# Binder design review: Stage III sporulation protein AH

The target is Stage III sporulation protein AH, from Eubacteriales.

Target sequence: MKLQSLPTFLVRRKNWLLMAALALSLTAALLLRPSSPQAQRVTLPMTSAESSASPLEAFRISRDSAYQRDMTALETLISSENTDRAARQSAAEELQAYVALHQAQLALEGALLTSELAPCCAVVTDGSVTIVTEKQEITEQDTALVLTLVQVHTGVPASGVRIMTAQ

Starting minibinder: DILFNISDEELELLIRAPEKLIEEYKEEIKEKEASGSDKEDIEEAKKILRGLEKLYEEYMKEYRRRKA

Predicted starting complex, target first:
């Protein structure tokens, strides 16, 4: 396992499952996006898409699209007259949690802007953080910095952190 | 640089994080050595520990500078 030598092997298996779920979600979003003509029009300009469609930027666009879709769904549940009080309360709590995770994600990316890992993208979920960077070789100093910033901004322990290189 | 224009409170958080992580990595290395884990995994963990110690010293250097 080249990308991770995190402290525990059990956490490595859980991280792989979380990354698989994220990758599956991203793949599903891309498949659903092609069934949406507007999403495909964004990617149709070959020259523009190729120059702006780096693996990292494509990942960022998909992540942000999924965030917006989820926010819209939760806001619809909260505002719908057909949503009962308990469901509305639950959706509001989920919305707050989702916003907090997104803000931690942005703060973490902002903190990494001055590092050698930039440009990079962060995905923060409950209990895990994944950093996707264009840097091809991840040094021990890079890993230490990521672990430090993740602890500060999210509280996620080292066992929940994964760093990946974008190709 | 993350130290650029950060508050004293933010700097204290930046010091506490590597302090916690250093302790965790020392325990993890100790467990790996006791269990006979692969030497490559142990060496990688030690490299990360050295990186954390370097960050801690860098942040403490700035902290002491601010207190001077």

All structures and binding effects described here are computed predictions, and none has been measured.

## The binder helices opposite target Leu147 and Thr148

Round 1 changes binder tyrosine 25 to phenylalanine and tyrosine 59 to phenylalanine. Tyr25, in helix 1, rests against target Leu147, while Tyr59, in helix 2, grazes target Leu145 and Thr148. Computed binding goes down sharply, and no reliable pose emerges. Each replacement removes only a hydroxyl, and the contacts do not explain why that costs so much.

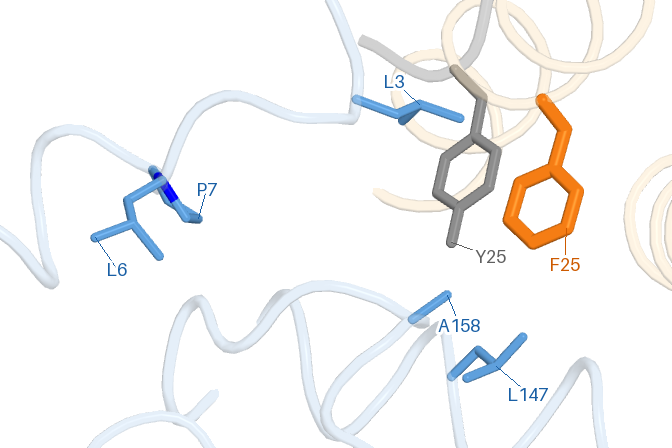
Tyrosine 25 to phenylalanine near target Leu147 and Ala158, with the old side chain gray, the new one orange and target residues blue. Here and below, any dashes link polar atoms that lie close in one sampled model; the text follows the consensus of the predictions, so the two can differ.

Round 2 takes proline 18 to glutamine and lysine 47 to glycine. Pro18, in helix 1, sits against target Thr148, and Lys47, in helix 2, against target Glu140. By the model, this variant is far less likely to bind, and its placement is uncertain. Glycine may loosen helix 2, though either replacement could be responsible.

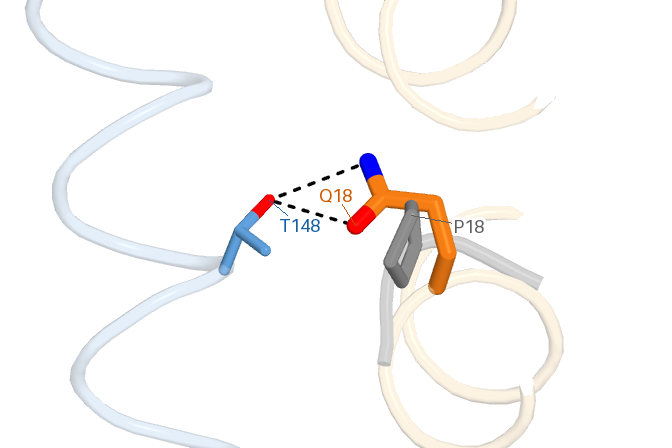
Proline 18 to glutamine beside target Thr148.

Round 3 pairs proline 18 to alanine with lysine 32 to glutamate. The proline meets target Thr148, while the helix 1 lysine has no lasting target contact. The pair is predicted to weaken binding greatly and gives no dependable pose. The lost ring cannot be separated from the charge reversal.

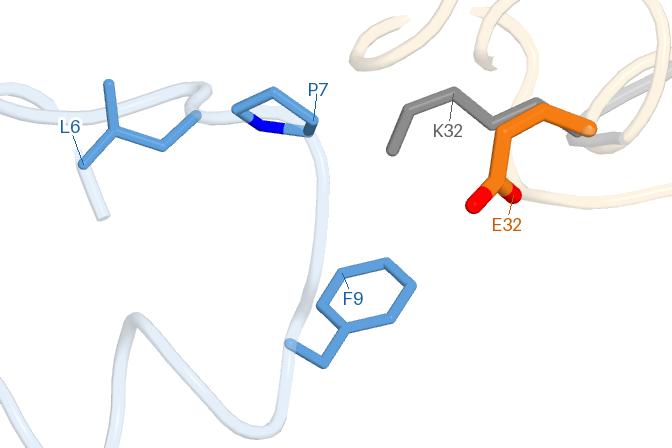
Lysine 32 to glutamate, overlaid on the earlier pose near target Leu6, Pro7 and Phe9.

## The rim of the interface

In round 4, lysine 20 to asparagine accompanies lysine 54 to tyrosine. These binder residues brush target Gln151 from helix 1 and target Gln141 from helix 2, respectively. Computed binding falls steeply, leaving the pose unresolved. Removing positive charge from an already acidic binder might matter, but such light contacts offer little explanation.

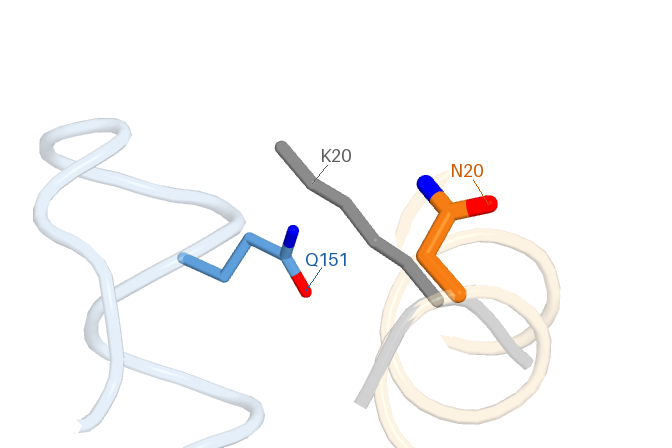
Lysine 20 to asparagine beside target Gln151.

Round 5 changes leucine 3 to valine, in the N-terminal loop, and glutamate 28 to isoleucine, in helix 1. Neither original residue holds steady contact with the target. The model rates binding as much less likely and cannot settle on a pose. Any effect is presumably indirect, perhaps through the binder's own fold.

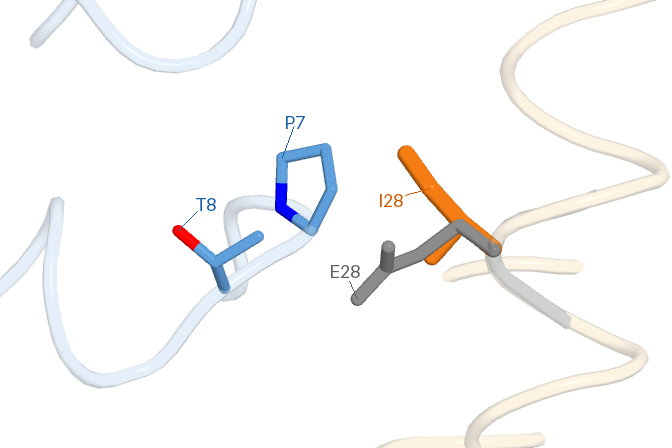
Glutamate 28 to isoleucine, overlaid on the earlier pose near target Pro7 and Thr8.

## The patch from target Glu140 to Gln151

Round 6 makes the replacements tyrosine 25 to valine and leucine 52 to tyrosine. Tyr25 lies against target Leu147, and Leu52, in helix 2, covers target Ala144. Computed binding drops a long way. The binder docks differently, with Val25 against target Arg85 and Tyr52 both touching and hydrogen bonding to target Gln89. Shrinking one hydrophobic side chain while enlarging another probably spoils the original fit.

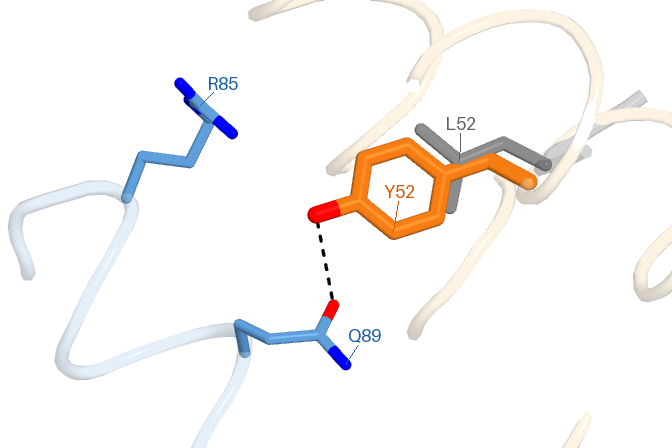
Leucine 52 to tyrosine near target Arg85 and Gln89, with the old binder overlaid on the new pose.

Round 7 combines tyrosine 25 to proline with glutamate 28 to aspartate. Only the tyrosine has a steady partner, target Leu147. A large weakening of binding is predicted, with no trustworthy pose. Proline lacks the backbone hydrogen that a helix uses for bonding, so it may distort helix 1 as well as removing the aromatic contact.

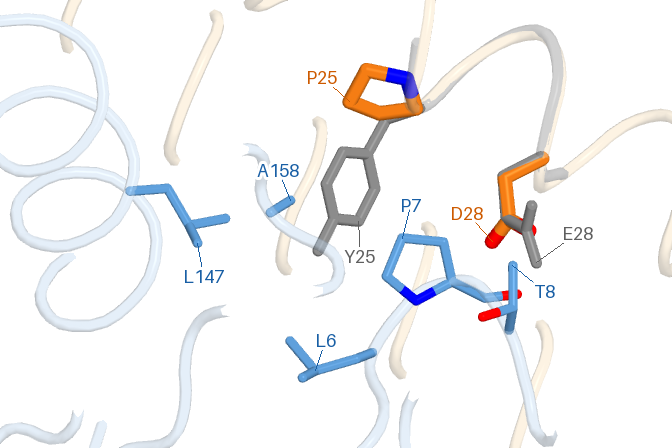
Tyrosine 25 to proline and glutamate 28 to aspartate, overlaid on the earlier pose near target Pro7, Thr8, Leu147 and Ala158.

Round 8 works on helix 2, with glutamate 44 to asparagine and isoleucine 48 to methionine. Glu44 has no stable target partner, and Ile48 presses on target Thr143. The variant is much less likely to bind, by the model, and has no clear docking position. Flexible methionine may fit poorly, or the lost charge may matter.

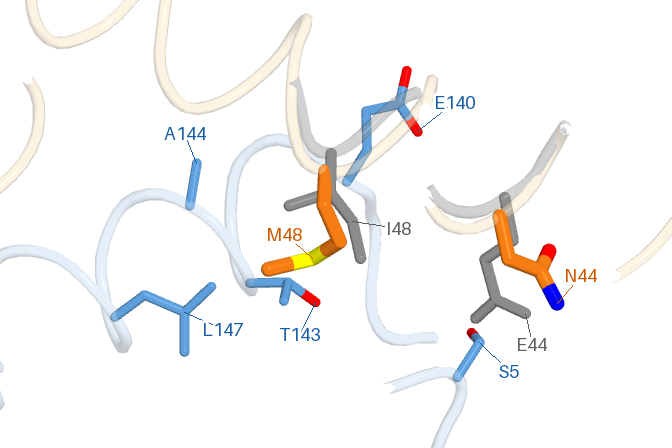
Isoleucine 48 to methionine and glutamate 44 to asparagine, overlaid on the earlier pose near target Glu140, Thr143, Ala144 and Leu147.

Round 9 tries lysine 20 to aspartate and lysine 47 to serine, at binder positions that skim target Gln151 and lean on target Glu140, respectively. Computed binding goes down. Asp20 still skims Gln151, and Ser47 keeps its contact with Glu140 and adds a hydrogen bond. However, the pose shifts and binder Ile2 leaves target Leu149, which may outweigh the new bond.

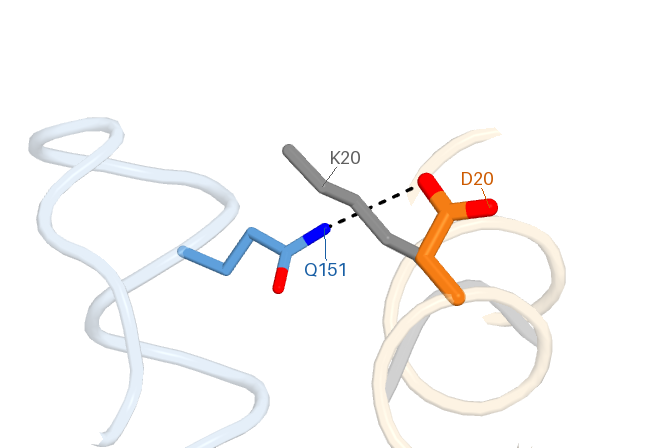
Lysine 20 to aspartate beside target Gln151.

Round 10 changes glutamate 28 to aspartate and lysine 54 to methionine. Glu28 makes no regular target contact, and Lys54 just reaches target Gln141. These replacements are predicted to weaken binding severely, and the pose is indeterminate. Aspartate's poorer helix preference could contribute, but the contacts give no clear cause. The starting sequence remains the working design.

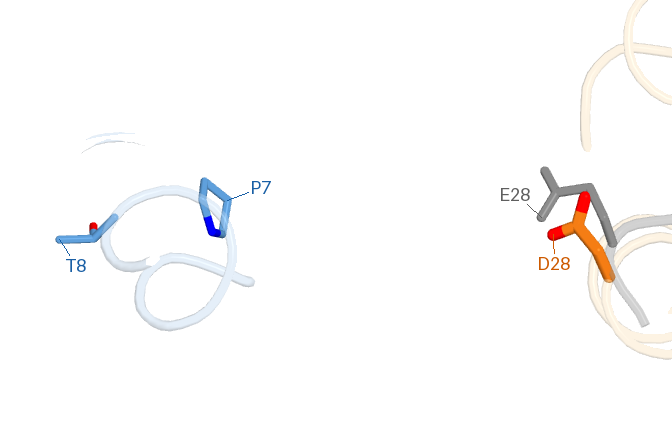
Glutamate 28 to aspartate near target Pro7 and Thr8.

## The N-terminal loop and neighboring helix contacts

Round 11 brings isoleucine 2 to tyrosine and leucine 14 to arginine. Ile2, in the loop, contacts target Leu149, while Leu14, in helix 1, lightly touches target Thr148, Leu149 and Val152. Computed binding goes up, and this becomes the working design. Tyr2 now rests on target Thr114, Arg14 takes over against Leu149, and binder Glu10 gains a hydrogen bond to target His153. Arginine's long stem can cover a leucine while its charge stays exposed. The wider footprint probably helps, though neither replacement earns the credit alone.

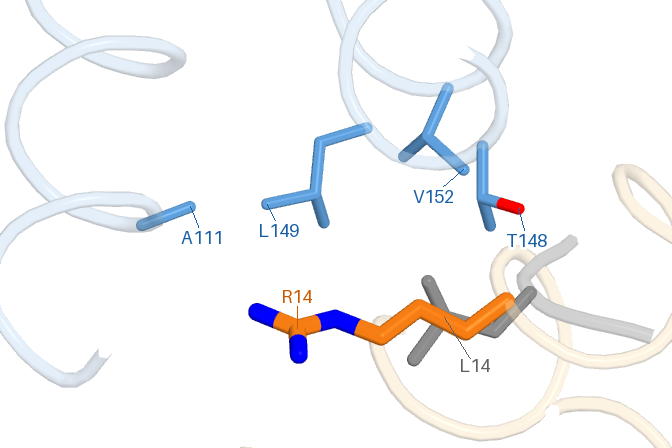
Leucine 14 to arginine among target Ala111, Thr148, Leu149 and Val152.

Round 12 tests glutamate 44 to aspartate with lysine 47 to serine. Glu44 lacks a steady target contact, and Lys47 adjoins target Glu140. Computed binding is essentially unchanged, and neither replacement is carried forward. Asp44 is also unpartnered, while Ser47 still meets Glu140, suggesting that this contact does not require a positive charge.

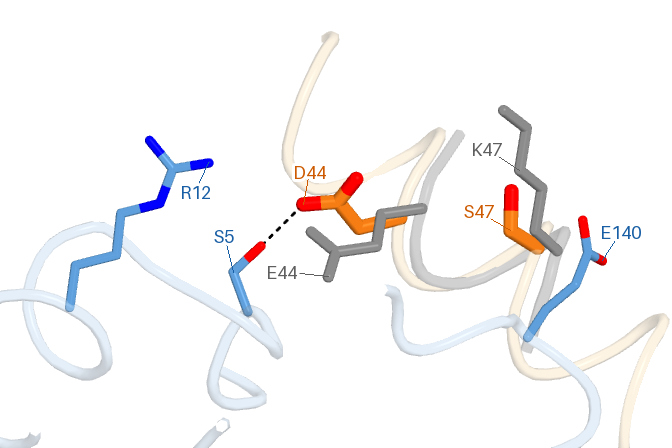
Glutamate 44 to aspartate and lysine 47 to serine near target Ser5, Arg12 and Glu140.

Round 13 shortens two side chains, glutamate 10 to aspartate and leucine 52 to valine. Glu10, in helix 1, hydrogen bonds to target His153, and Leu52 covers target Ala144. Binding becomes far less likely in the model, which finds no convincing pose. Either shorter residue may fail to reach its partner, and both are less favorable in a helix.

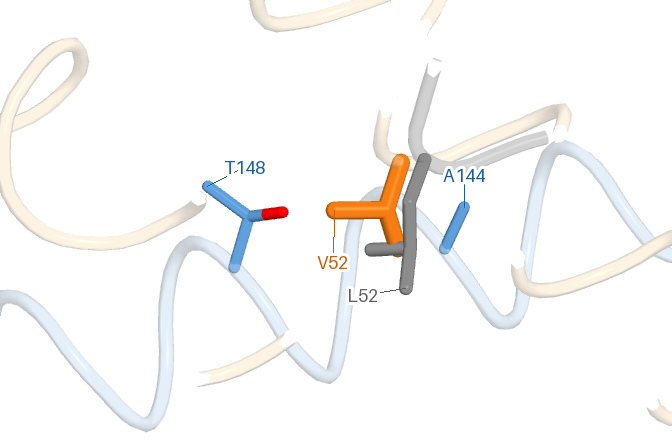
Leucine 52 to valine near target Ala144 and Thr148.

Round 14 joins tyrosine 25 to phenylalanine with lysine 47 to serine, opposite target Leu147 and Glu140. Predicted binding holds level, so the working design stands. Phe25 keeps Leu147 and also reaches target Ala158, while Ser47 stays on Glu140. The hydroxyl appears dispensable here. That casts some suspicion on Phe59 in round 1, although the surrounding sequence has since changed.

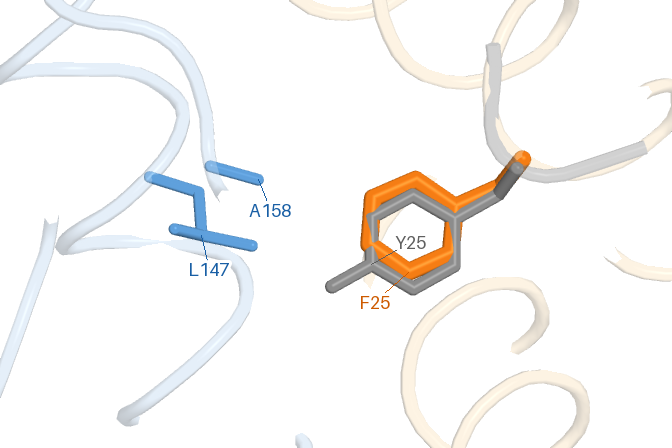
Tyrosine 25 to phenylalanine beside target Leu147 and Ala158.

## The middle of helix 1 and the start of helix 2

Round 15 changes alanine 17 to serine and leucine 21 to serine. Ala17 sits against target Gln151, and Leu21 spans target Leu147 and Thr148. Computed binding goes down markedly. Ser17 touches target Gln151 and Val152 and hydrogen bonds to the Val152 backbone, but Ser21 merely grazes Gln151. The new bond probably cannot repay the loss of leucine's hydrophobic cover, although the replacements are not tested separately.

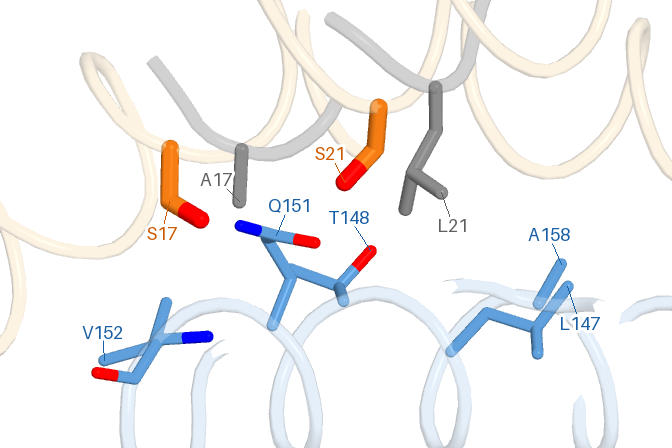
Alanine 17 to serine and leucine 21 to serine near target Leu147, Thr148, Gln151 and Val152.

Round 16 couples proline 18 to serine with glutamate 44 to aspartate. Pro18 lies on target Thr148, and Glu44 has no consistent target partner. The pair is predicted to strengthen binding, and both replacements enter the working design. Ser18 only brushes Thr148 and Asp44 gains no steady contact, so the contacts do not explain the gain. Round 12 hints that Asp44 does little, but does not isolate it. Simply removing proline may not suffice either, since glutamine and alanine fared badly in other combinations on the starting sequence.

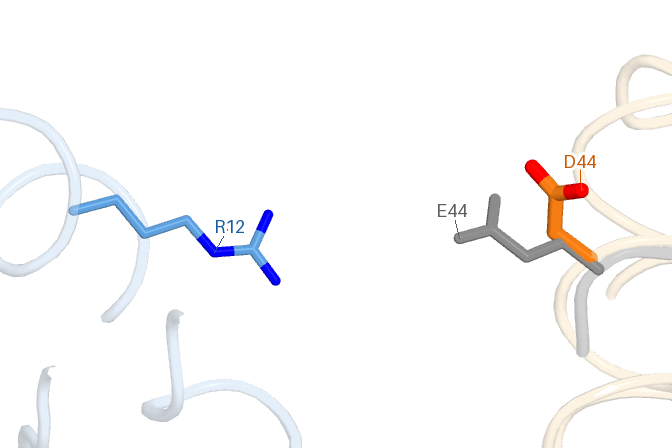
Glutamate 44 to aspartate near target Arg12.

Round 17 applies tyrosine 25 to phenylalanine and lysine 47 to serine to this updated design, where the old residues still meet target Leu147 and Glu140. The model finds binding about as likely as before, and the pair is not kept. The pose shifts, but Phe25 again contacts target Leu147 and Ala158, and Ser47 retains Glu140. Both positions seem to allow some latitude.

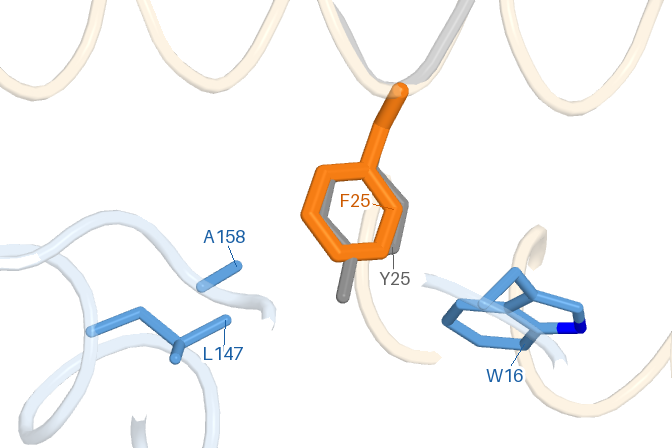
Tyrosine 25 to phenylalanine near target Trp16, Leu147 and Ala158, with the old binder overlaid on the new pose.

Round 18 takes glutamate 10 to glycine and alanine 17 to serine. Glu10 supplies the hydrogen bond to target His153, and Ala17 abuts target Gln151. Computed binding declines, leaving the working design in place. Ser17 stays on Gln151, while Gly10 has no lasting target contact. The missing bond is a plausible cause, consistent with round 13, though both new residues also favor helices less.

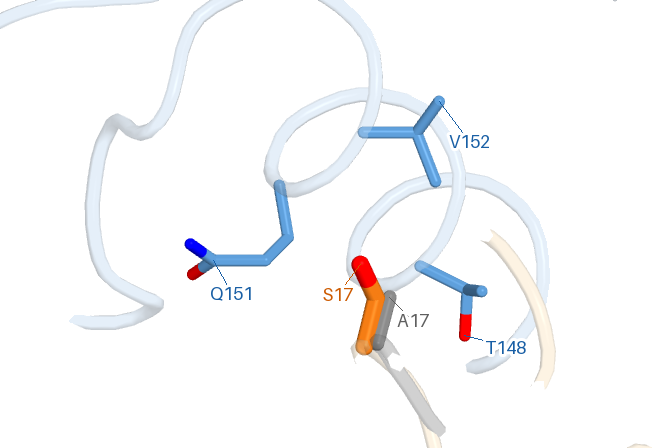
Alanine 17 to serine near target Thr148, Gln151 and Val152.

Round 19 changes isoleucine 48 to threonine and glutamate 58 to valine, both in helix 2. Ile48 contacts target Thr143, and Glu58 has no steady partner. Predicted binding scarcely moves, and neither replacement is adopted. Thr48 only grazes target Thr143 and Leu147, and Val58 remains unengaged. Close packing at position 48 therefore seems optional in this design.

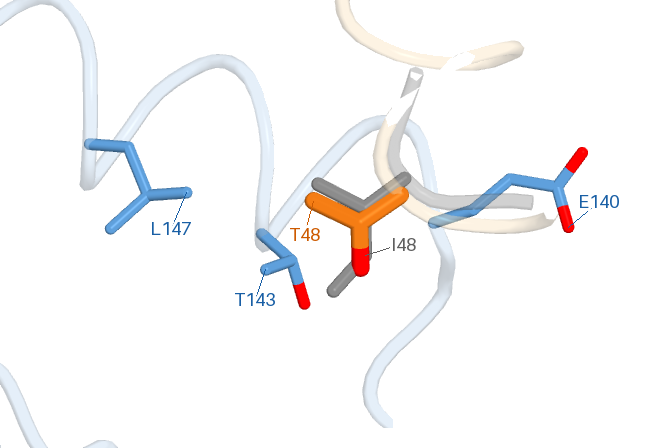
Isoleucine 48 to threonine near target Glu140, Thr143 and Leu147.

## The whole interface

The best design overall comes from round 16. It carries isoleucine 2 to tyrosine, leucine 14 to arginine, proline 18 to serine and glutamate 44 to aspartate. By the model, it is far more likely to bind than the start, and its interface is predicted with confidence.

Final sequence: DYLFNISDEELELRIRASEKLIEEYKEEIKEKEASGSDKEDIEDAKKILRGLEKLYEEYMKEYRRRKA

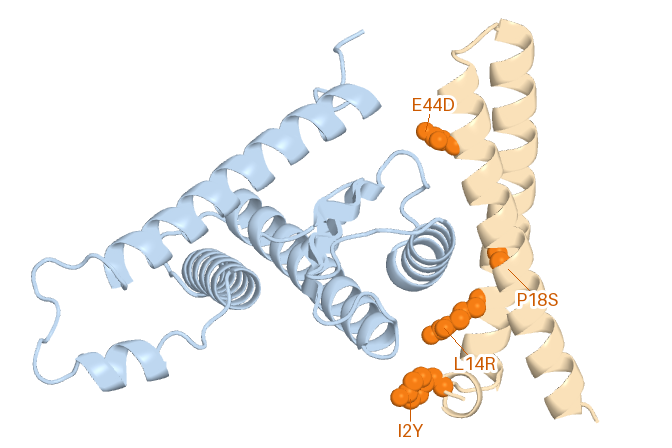
The final complex, with the target pale blue, the binder pale orange and side chains that differ from the start as orange spheres.

## What this target wants

The predictions favor hydrophobic cover along the target helix from Ala144 to Val152. Binder Leu52 and Leu55 lie over target Ala144, with Leu55 also on Leu145. Binder Leu21 covers target Leu147 and Thr148, and an aromatic ring at position 25, tyrosine or phenylalanine, adds to the cover on Leu147. Binder Leu13 meets target Val152, while the small Ala17 and the longer Lys20 meet target Gln151.

At one end, the model favors binder Tyr2 on target Thr114 together with Arg14 on target Leu149, and a glutamate at position 10 that reaches target His153. It also favors binder Ser18 with Asp44, for unclear reasons. The other end appears more forgiving, accepting serine at binder position 47 opposite target Glu140 and threonine at 48 opposite target Thr143.

The predictions argue against shrinking binder Leu21 or Glu10, resizing Leu52, giving up the ring at 25, or putting glycine or proline into the contacting helices. Added hydrogen bonds do not rescue predicted binding when hydrophobic contacts are lost. Every round changes two residues, so these preferences remain inferences about individual positions.